# Sequence changes in a minibinder for a JAB1/MPN/MOV34 metalloenzyme domain

The target is a bacterial JAB1/MPN/MOV34 metalloenzyme domain-containing protein.

Target sequence: MSIAISRLIEAQFLAHAKTCYPHECCGFIAGTQADTTLSKASYYLPCHNTLVEKTRRFLIDPLQYQSAEDRADEEGLAIISIVHSHPDHSHDPSEFDRTHAWPGLSYIIISILEGQVNSYRSWQLREDHSQFDAEDILMEDGG

Starting binder sequence, 64 residues: RRRRRIPRRKLLRLIFIFMGSMPYLTDEEKEEAKEIIKKWAEKHGFSEEELEEIFEEAMEKIER

The predicted pose of the binder on its target:
């Protein structure tokens, strides 16, 4: 399983994660499913949801999610990835992430340590919801 | 009335996300979200009965 992203999209979600520190960030990636093993990102859409601020946990605002899906559908795209950050923690998914995740989406988790990007990784939840598997990120420089 | 439908799985996903957020929403926020979900489902040709079935399925997934 792989997700292809551009350097522009990478820069956008990393900057967003740094800006939100010490709070978790949220964002969506719209794109296409090239085949059963590869998705391709078209753009990043930051989520400005008050749920993250209220709970101090990553939670998707259902209204922003619905809006993003509807927009992507009108463009011939789909939401392929959900991005969030772990301030002062690793890029590993938590049990909370597992119980709130949907199978088949790419979950990009960004580790921010003391306000700086430490690392990030992409994950997909198994169809039986049992665990996340790491997913390859393919960097596309746009040519 | 539109006849095109999105995959049932997309509506289920939206409802799953909504239900996961419910404990953290005010009553006003819950009602707003429910109304938006109903309108979105209608836009894509889902009946009220289909919507209720999908809500029940999402609730079961949350309990897992």
């Amino acid at each position: 399983m792989s997700i292809a992203i551009s350097r522009l999209i990478e820069a956008q979600f990393l900057a967003h994660a740094k800006t939100c520190y010490p709070h978790e960030c949220c964002g969506f990636i719209a794109g296409t499913q090239a085949d059963t093993t590869l998705s391709k990102a078209s753009y990043y859409l930051p989520c400005h949801n008050t749920l993250v601020e209220k709970t101090r946990r990553f939670l998707i605002d259902p209204l922003q999610y619905q809006s993003a899906e509807d927009r992507a559908d009108e463009e011939g795209l789909a939401i392929i990835s959900i991005v969030h950050s772990h301030p002062d923690h690793s890029h590993d998914p938590s049990e909370f992430d597992r119980t709130h995740a949907w199978p088949g989406l790419s979950y990009i988790i960004i580790s921010i340590l003391e306000g700086q990007v430490n690392s990030y990784r992409s994950w997909q939840l198994r169809e039986d919801h049992s665990q996340f598997d790491a997913e390859d990120i393919l960097m596309e420089d746009g040519g | 009335r539109r006849r095109r439908r999105i995959p049932r799985r997309k509506l289920l996903r939206l409802i799953f996300i909504f239900m996961g957020s419910m404990p953290y929403l005010t009553d006003e926020e819950k009602e707003e979200a429910k109304e938006i979900i109903k309108k979105w489902a209608e836009k894509h040709g889902f009946s009220e009965e289909e919507l209720e079935e999908i809500f029940e399925e999402a609730m079961e997934k949350i309990e897992r």

Every structure here is a model, and every effect on binding was computed from such models rather than measured.

## Helix 1 beside W102 and E69

Incorporating K10H/F16L was predicted to reduce affinity relative to the starting design. Both residues sit on binder helix 1. K10 had formed a salt bridge with target E69, while F16 had packed on target H100 and W102. The model of the variant was too uncertain for its new contacts to be read. A plausible reason is that histidine, mostly uncharged at neutral pH, is a weaker partner than lysine for an acidic residue. F16L also replaced an aromatic ring with a smaller side chain, and the two effects cannot be separated. The starting design remained the best design so far.

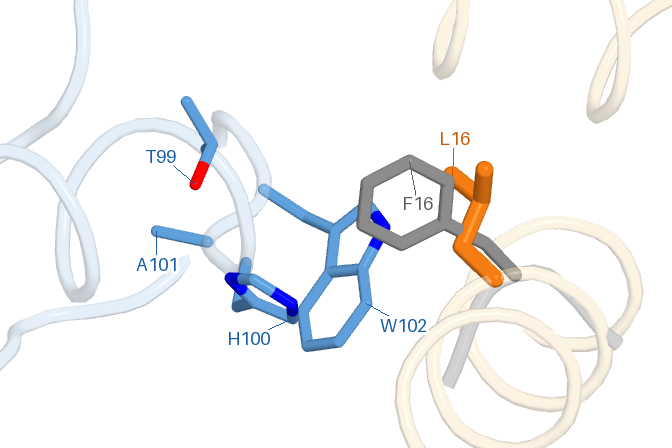
Close-up of F16L, with the old side chain in gray, the new one in orange and target residues T99, H100, A101 and W102 in blue. Only one of the repeated predictions is pictured each time, with dashes for its possible hydrogen bonds; the text follows the consensus of the predictions, so the two can differ.

After R13E/F18Y, the binder was predicted to show a large loss in affinity relative to the best design so far. R13, near the middle of helix 1, had been a busy residue: it formed a salt bridge with target E69, hydrogen-bonded to Y65, and packed on Y65, W102 and L105. F18, on the same helix, had packed on target P62. No reliable arrangement emerged for either new side chain. The likeliest problem is charge, since R13E placed an acid where a base had faced the acidic E69. The share owed to F18Y is unknown. The variant was set aside.

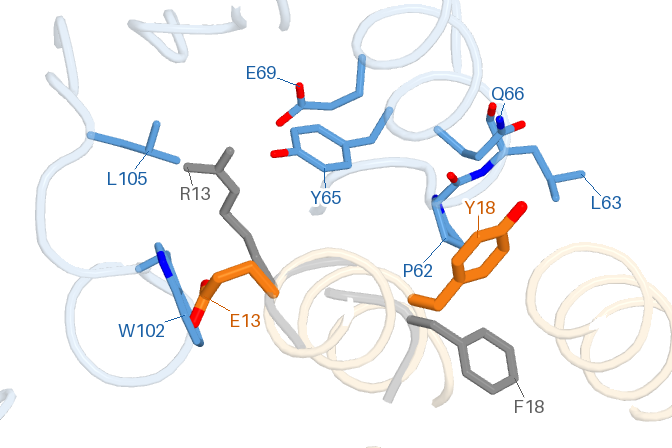
Close-up of R13E and F18Y, with the variant laid onto the earlier design's pose and target residues P62, L63, Y65, Q66, E69, W102 and L105 shown.

When it came to K10R, predicted binding to the target got better. This change kept the positive charge at position 10 but gave it a larger, flatter head group. K10 had bridged only to target E69; R10 bridged to both E69 and D73 and also packed on A78. Elsewhere, binder R13 gained a hydrogen bond to the backbone of target I79, and W40 on helix 2 came to pack on E69. Arginine probably suited this spot because it could serve two acidic residues at once. K10R was carried forward as the best design so far.

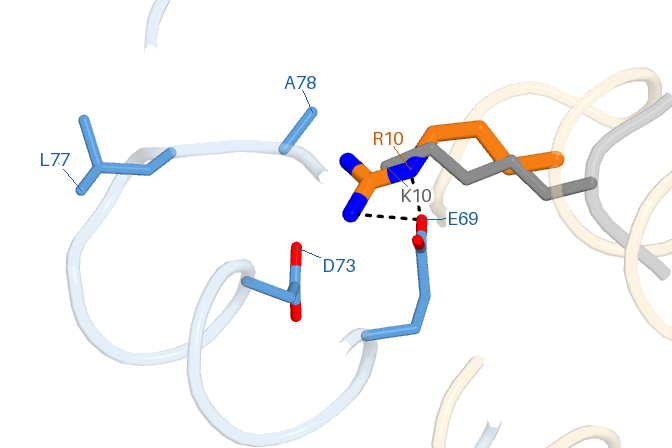
Close-up of K10R, with target residues E69, D73, L77 and A78 shown.

## Helix 1 between W102 and I60

For predicted binding to the target, R9E/I17Y was beneficial. R9, toward the start of helix 1, had packed on target W102, hydrogen-bonded to the backbone of P103 and bridged to E127. E9 kept the packing on W102 and added a hydrogen bond to that residue, but gave up the other two contacts. I17, further along the helix, had packed on target I60, P62 and Y65. Y17 packed on I60, Y65 and H100, and its side chain hydrogen-bonded to the backbone of I60.

Other contacts moved too. On binder helix 2, A33 and I36 both reached target P62, and H44 hydrogen-bonded to D70. In exchange, R10 no longer packed on A78, and R13 lost its hydrogen bonds to Y65 and to the backbone of I79. Tyrosine may have helped by joining an aromatic ring to a polar hydroxyl, but the pair was modelled together, so neither change can claim the gain. Both were carried forward.

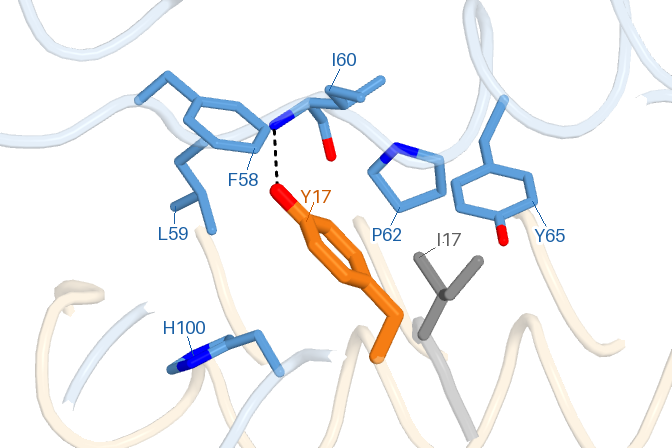
Close-up of I17Y, with target residues F58, L59, I60, P62, Y65 and H100 shown.

Incorporating L12K/K61A was predicted to reduce affinity by a large margin. L12 lies on helix 1 and K61 on helix 3, and both had packed on target W102. Their replacements still touched it, so the direct contacts alone do not explain the result. The surroundings had loosened, however: Y17 lost its hydrogen bond to the backbone of target I60, S21 no longer packed on L59, and A33 no longer packed on P62. F18 gained packing on P62. One possible cause is that L12K put a charged side chain where a greasy one had met an aromatic ring. The best design so far was unchanged.

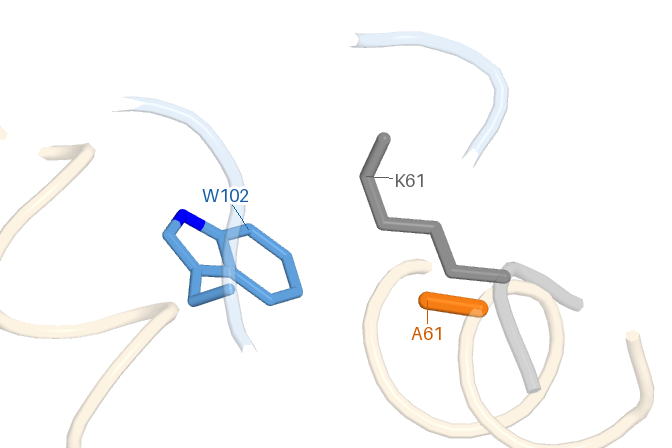
Close-up of K61A, with target residue W102 shown.

## Helix 2 over P62

After A33F/I37H, the binder was predicted to show a gain in affinity over the best design so far. These residues lie one turn apart on helix 2, close to target P62. A33 already packed on that proline, and F33 did the same with a much larger surface. I37 had made only marginal contact with P62, whereas H37 packed against it. The gain probably reflected fuller cover of the exposed proline by two ring-bearing side chains, though the two contributions were not separated here. Both changes were carried forward.

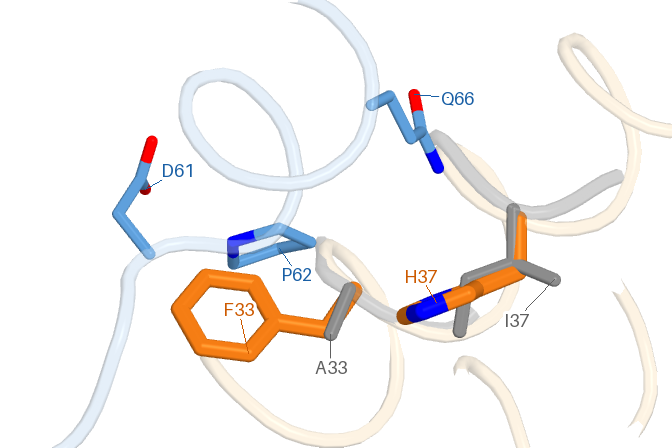
Close-up of A33F and I37H, with target residues D61, P62 and Q66 shown.

## The end of helix 1 near L59, and its neighbors

When it came to Y24R, predicted binding got far worse. Y24 sits near the end of helix 1, where its ring had packed on target L59 and F96. The model gave no dependable placement for R24. The likely cost was the loss of an aromatic side chain from a greasy site, in favor of a charged one. The best design so far kept Y24.

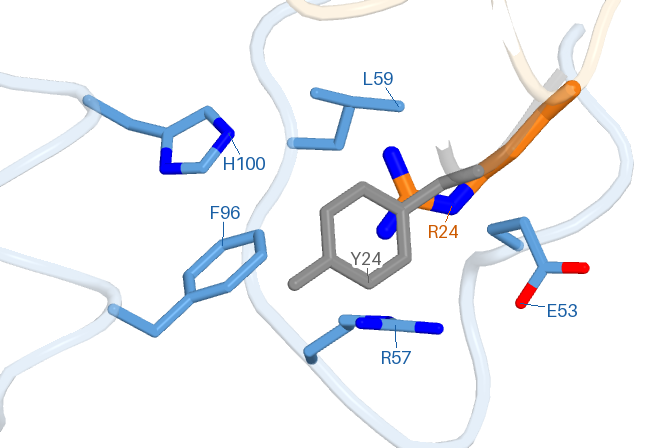
Close-up of Y24R, with target residues E53, R57, L59, F96 and H100 shown.

For predicted binding to the target, Y24R/F33V was strongly detrimental. This time R24 could be placed: it packed on target E53 and L59 and bridged to E53, but it lay close to the like-charged R57 and no longer touched F96. V33, on helix 2, still packed on P62. Several contacts appeared, with R10 hydrogen-bonding to the backbone of L77, R13 to Y65, and F16 packing on A101. Against these, Y17 lost both its hydrogen bond to the backbone of I60 and its packing on H100, and the backbone of G20 lost its hydrogen bond to H100. The new salt bridge evidently did not make up for the changes around it. Neither change was kept.

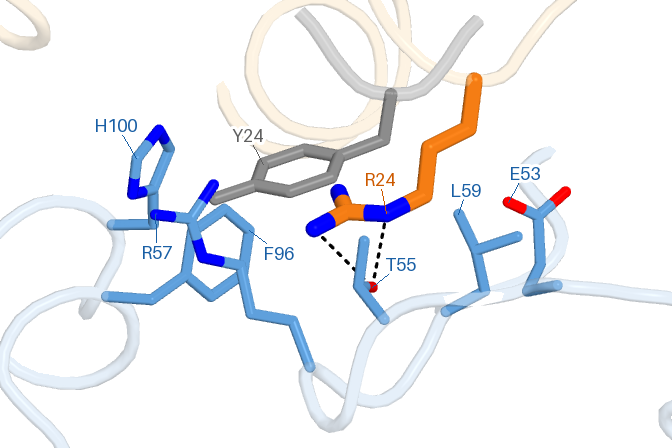
Close-up of Y24R in the variant that also carried F33V, with target residues E53, T55, R57, L59, F96 and H100 shown.

Incorporating I6Y/F33V was predicted to reduce affinity by a large margin. I6, in the loop before helix 1, had barely met target D73, and Y6 found no lasting contact. V33 packed on both P62 and L63. The whole binder shifted on the target. R10 gained a hydrogen bond to the backbone of E69, R13 one to Y65, and F16 packing on A101. E9 lost its hydrogen bond to W102, F16 its packing on H129, and Y17 its hydrogen bond to the backbone of I60. The shift probably mattered more than either local swap, but the contacts do not show which change caused it. The best design so far stood.

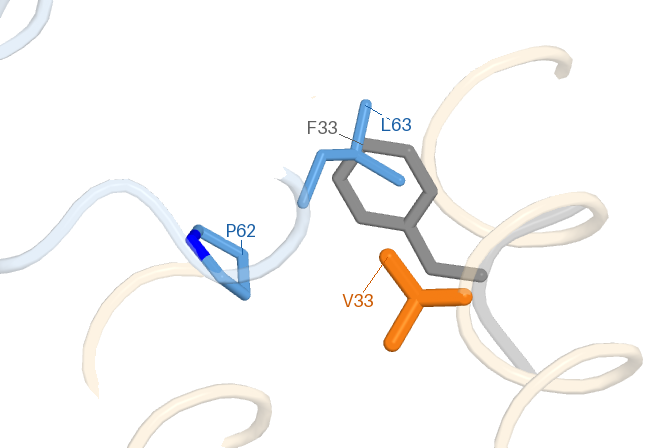
Close-up of F33V in the variant that also carried I6Y, with the old binder laid onto the new pose and target residues P62 and L63 shown.

After S21K/Y24R, the binder was predicted to show a large loss in affinity relative to the best design so far. S21, one turn before Y24 on helix 1, had packed on target L59, and its backbone had hydrogen-bonded to H100. Y24 had covered L59 and F96. Neither new side chain could be located with confidence. Two added positive charges near target R57 would be expected to repel it, and Y24R alone had already given a large predicted loss, so the part played by S21K stayed open. The variant was dropped.

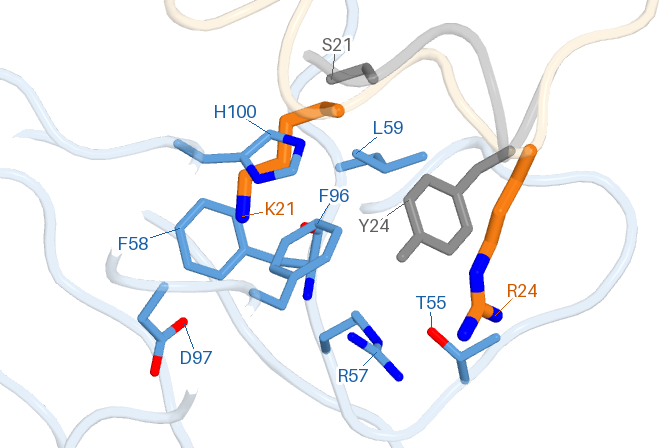
Close-up of Y24R and S21K, with the variant laid onto the earlier design's pose and target residues T55, R57, F58, L59, F96, D97 and H100 shown.

When it came to G20L/F33V, predicted binding got worse. G20 lies just before S21, and its backbone had hydrogen-bonded to target H100. L20 packed on H100 instead, without that bond. V33 packed on P62 and L63. R10 gained a hydrogen bond to the backbone of L77 but lost its salt bridge with D73; R13 gained a hydrogen bond to Y65. F16 exchanged H129 for A101, and Y17 lost its hydrogen bond to the backbone of I60. Greasy contact from leucine may not have replaced the lost polar contacts, though the pairing leaves G20L's own effect unsettled. The best design so far was retained.

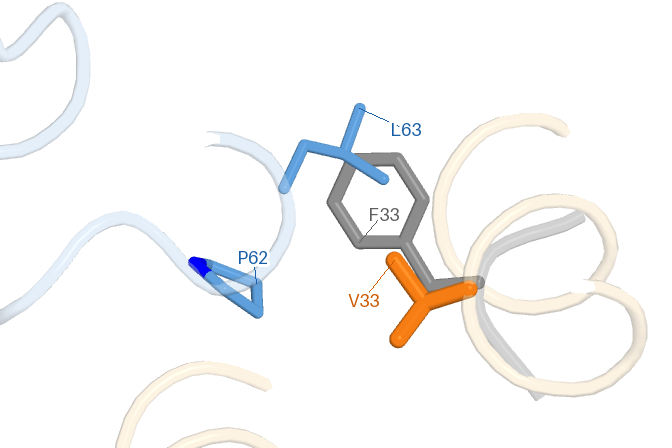
Close-up of F33V in the variant that also carried G20L, with the old binder laid onto the new pose and target residues P62 and L63 shown.

For predicted binding to the target, Y24K was strongly detrimental. Here position 24 changed alone. K24 lost the packing on target L59 and F96 and lay near R57, another positive charge. As with arginine, the likely trouble was a charged side chain in place of an aromatic one. Y24 stayed in the best design so far.

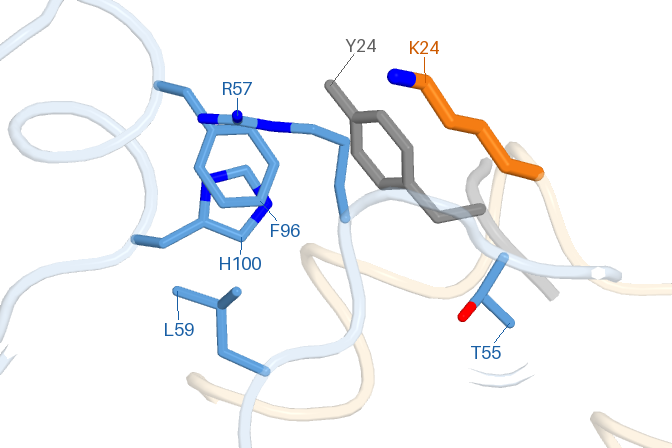
Close-up of Y24K, with target residues T55, R57, L59, F96 and H100 shown.

Incorporating S21K/F33V was predicted to reduce affinity by a large margin. K21 packed on target L59 and P62, but the backbone hydrogen bond from position 21 to H100 was gone, as was the one from G20. V33 packed on L63 rather than P62. Y17 gave up its hydrogen bond to the backbone of I60 and its packing on H100, gaining a hydrogen bond to Y107. F16 reached A101 and F18 reached P62. The loss of polar contacts around H100 probably outweighed the added packing, with the blame still shared between the two changes. Neither was adopted.

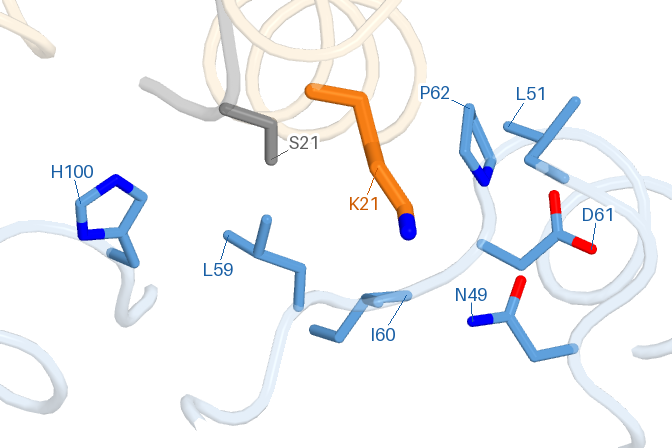
Close-up of S21K in the variant that also carried F33V, with target residues N49, L51, L59, I60, D61, P62 and H100 shown.

## Positions 33, 21 and 17 revisited

After F33V, the binder was predicted to show a loss in affinity relative to the best design so far. With nothing else altered, V33 still packed on target P62, but neighboring H37 no longer did. R10 gained a hydrogen bond to the backbone of L77. Valine is smaller than phenylalanine and has no ring, so it probably covered the proline less well. F33 was retained.

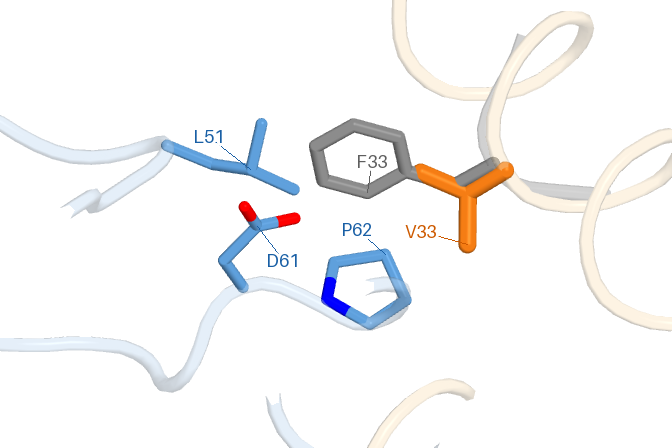
Close-up of F33V, with target residues L51, D61 and P62 shown.

When it came to S21Y, predicted binding got worse. Y21 touched far more of the target than serine had, packing on L51, L59, I60, D61 and P62, and F18 also came to pack on P62. Yet the backbone hydrogen bond from position 21 to H100 disappeared, and Y17 no longer packed on H100. The larger side chain probably disturbed the contacts around that histidine. The best design so far kept S21.

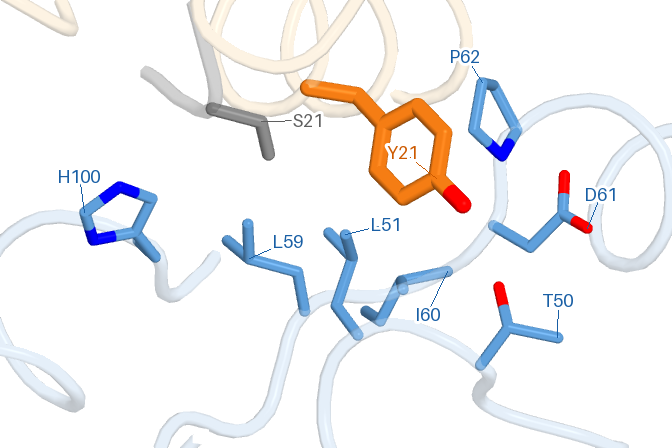
Close-up of S21Y, with target residues T50, L51, L59, I60, D61, P62 and H100 shown.

For predicted binding to the target, Y17W was detrimental. W17 still packed on target I60 and Y65 and added W102 and L105, but lost its packing on H100. Its side chain hydrogen-bonded to the backbone of H100 instead of I60. R13 regained a hydrogen bond to Y65, L14 packed on P62, and E29 on helix 2 bridged to K54, while I36 lost its packing on P62. Tryptophan, bulkier and without a hydroxyl, was apparently a poorer fit, although the contact changes were mixed. Y17 remained.

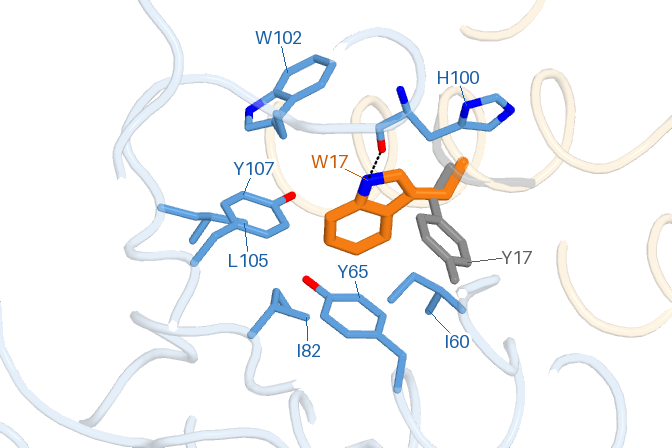
Close-up of Y17W, with target residues I60, Y65, I82, H100, W102, L105 and Y107 shown.

Incorporating S21K/R64L was predicted to reduce affinity. K21 hydrogen-bonded to the backbone of target F58 and packed on L59 and F96, but the backbone bond to H100 was lost again. F16 lost its packing on H129 and Y17 its packing on H100. R64, at the far end of the binder, had no lasting contact with the target, and neither did L64. The trouble therefore more likely lay near position 21, where a long side chain had replaced a small one. The best design so far was unchanged.

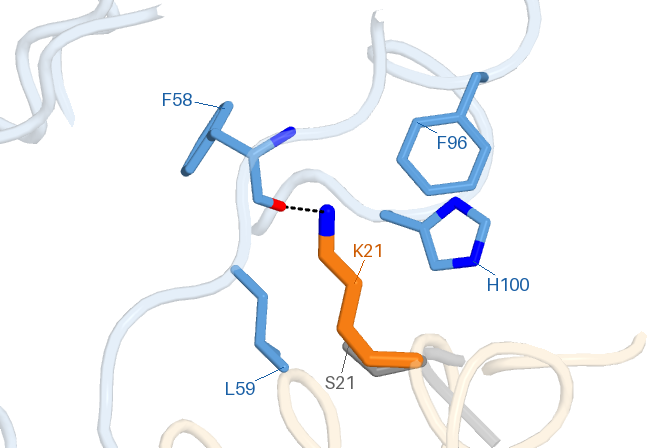
Close-up of S21K in the variant that also carried R64L, with target residues F58, L59, F96 and H100 shown.

## The best design overall

The best design was the one reached with A33F/I37H, which also carried K10R and R9E/I17Y. Its predicted affinity was far better than that of the starting design, and its modelled interface was confident.

Final binder sequence: RRRRRIPRERLLRLIFYFMGSMPYLTDEEKEEFKEIHKKWAEKHGFSEEELEEIFEEAMEKIER

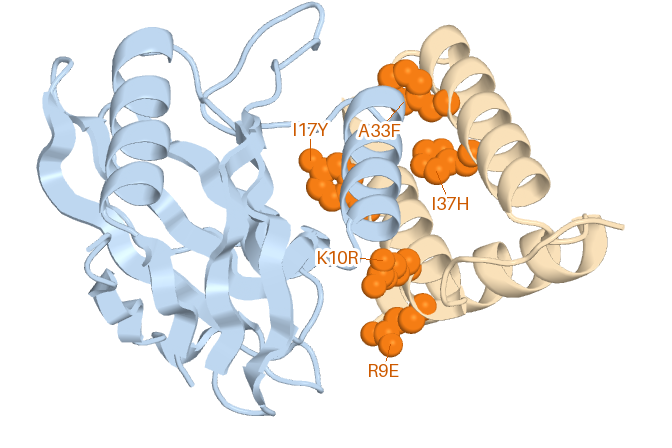
The whole final complex, with the target in pale blue, the binder in pale orange and the side chains that differ from the start as orange spheres.

## What this target wants from a binder

The predictions favored a helix 1 that is basic on one side and greasy or aromatic on the other. Target E69 and D73 called for positive charge: arginine at position 10 outperformed lysine, and R13 paired with E69. An acid at position 13 looked unwise, though it was modelled only alongside F18Y. Around target W102 and H100, L12 and F16 supplied greasy and aromatic packing; their replacements accompanied predicted losses, but always with a second change.

Position 17 favored tyrosine, which packed on I60, Y65 and H100 and hydrogen-bonded to the backbone of I60. Tryptophan alone was predicted to be worse, while the advantage over isoleucine was seen only together with R9E. Position 24 gave the clearest lesson: it needs an aromatic side chain over L59 and F96, and both lysine and arginine brought large predicted losses on their own.

Position 21 favored a small residue. Tyrosine was predicted to be worse by itself, and lysine was worse in every pairing. Wherever the contacts could be read, the backbone bond to H100 had gone. Extra contact at this position was no guarantee of better predicted binding. Leucine at position 20 remains unsettled, because it was modelled only with F33V.

On helix 2, target P62 favored a large aromatic side chain at position 33, where phenylalanine surpassed valine in a direct comparison. H37 added packing there, but its separate value is unknown. W40, K43 and H44 gathered around acidic D70 in the final model; they were never varied, so keeping them is a reasonable default rather than a tested rule.

Overall, the predictions advise matching the acidic patch with arginine, covering L59, F96 and P62 with aromatic rings, and keeping the helix small beside H100. They advise against placing positive charge near R57 or trading established polar contacts for sheer bulk.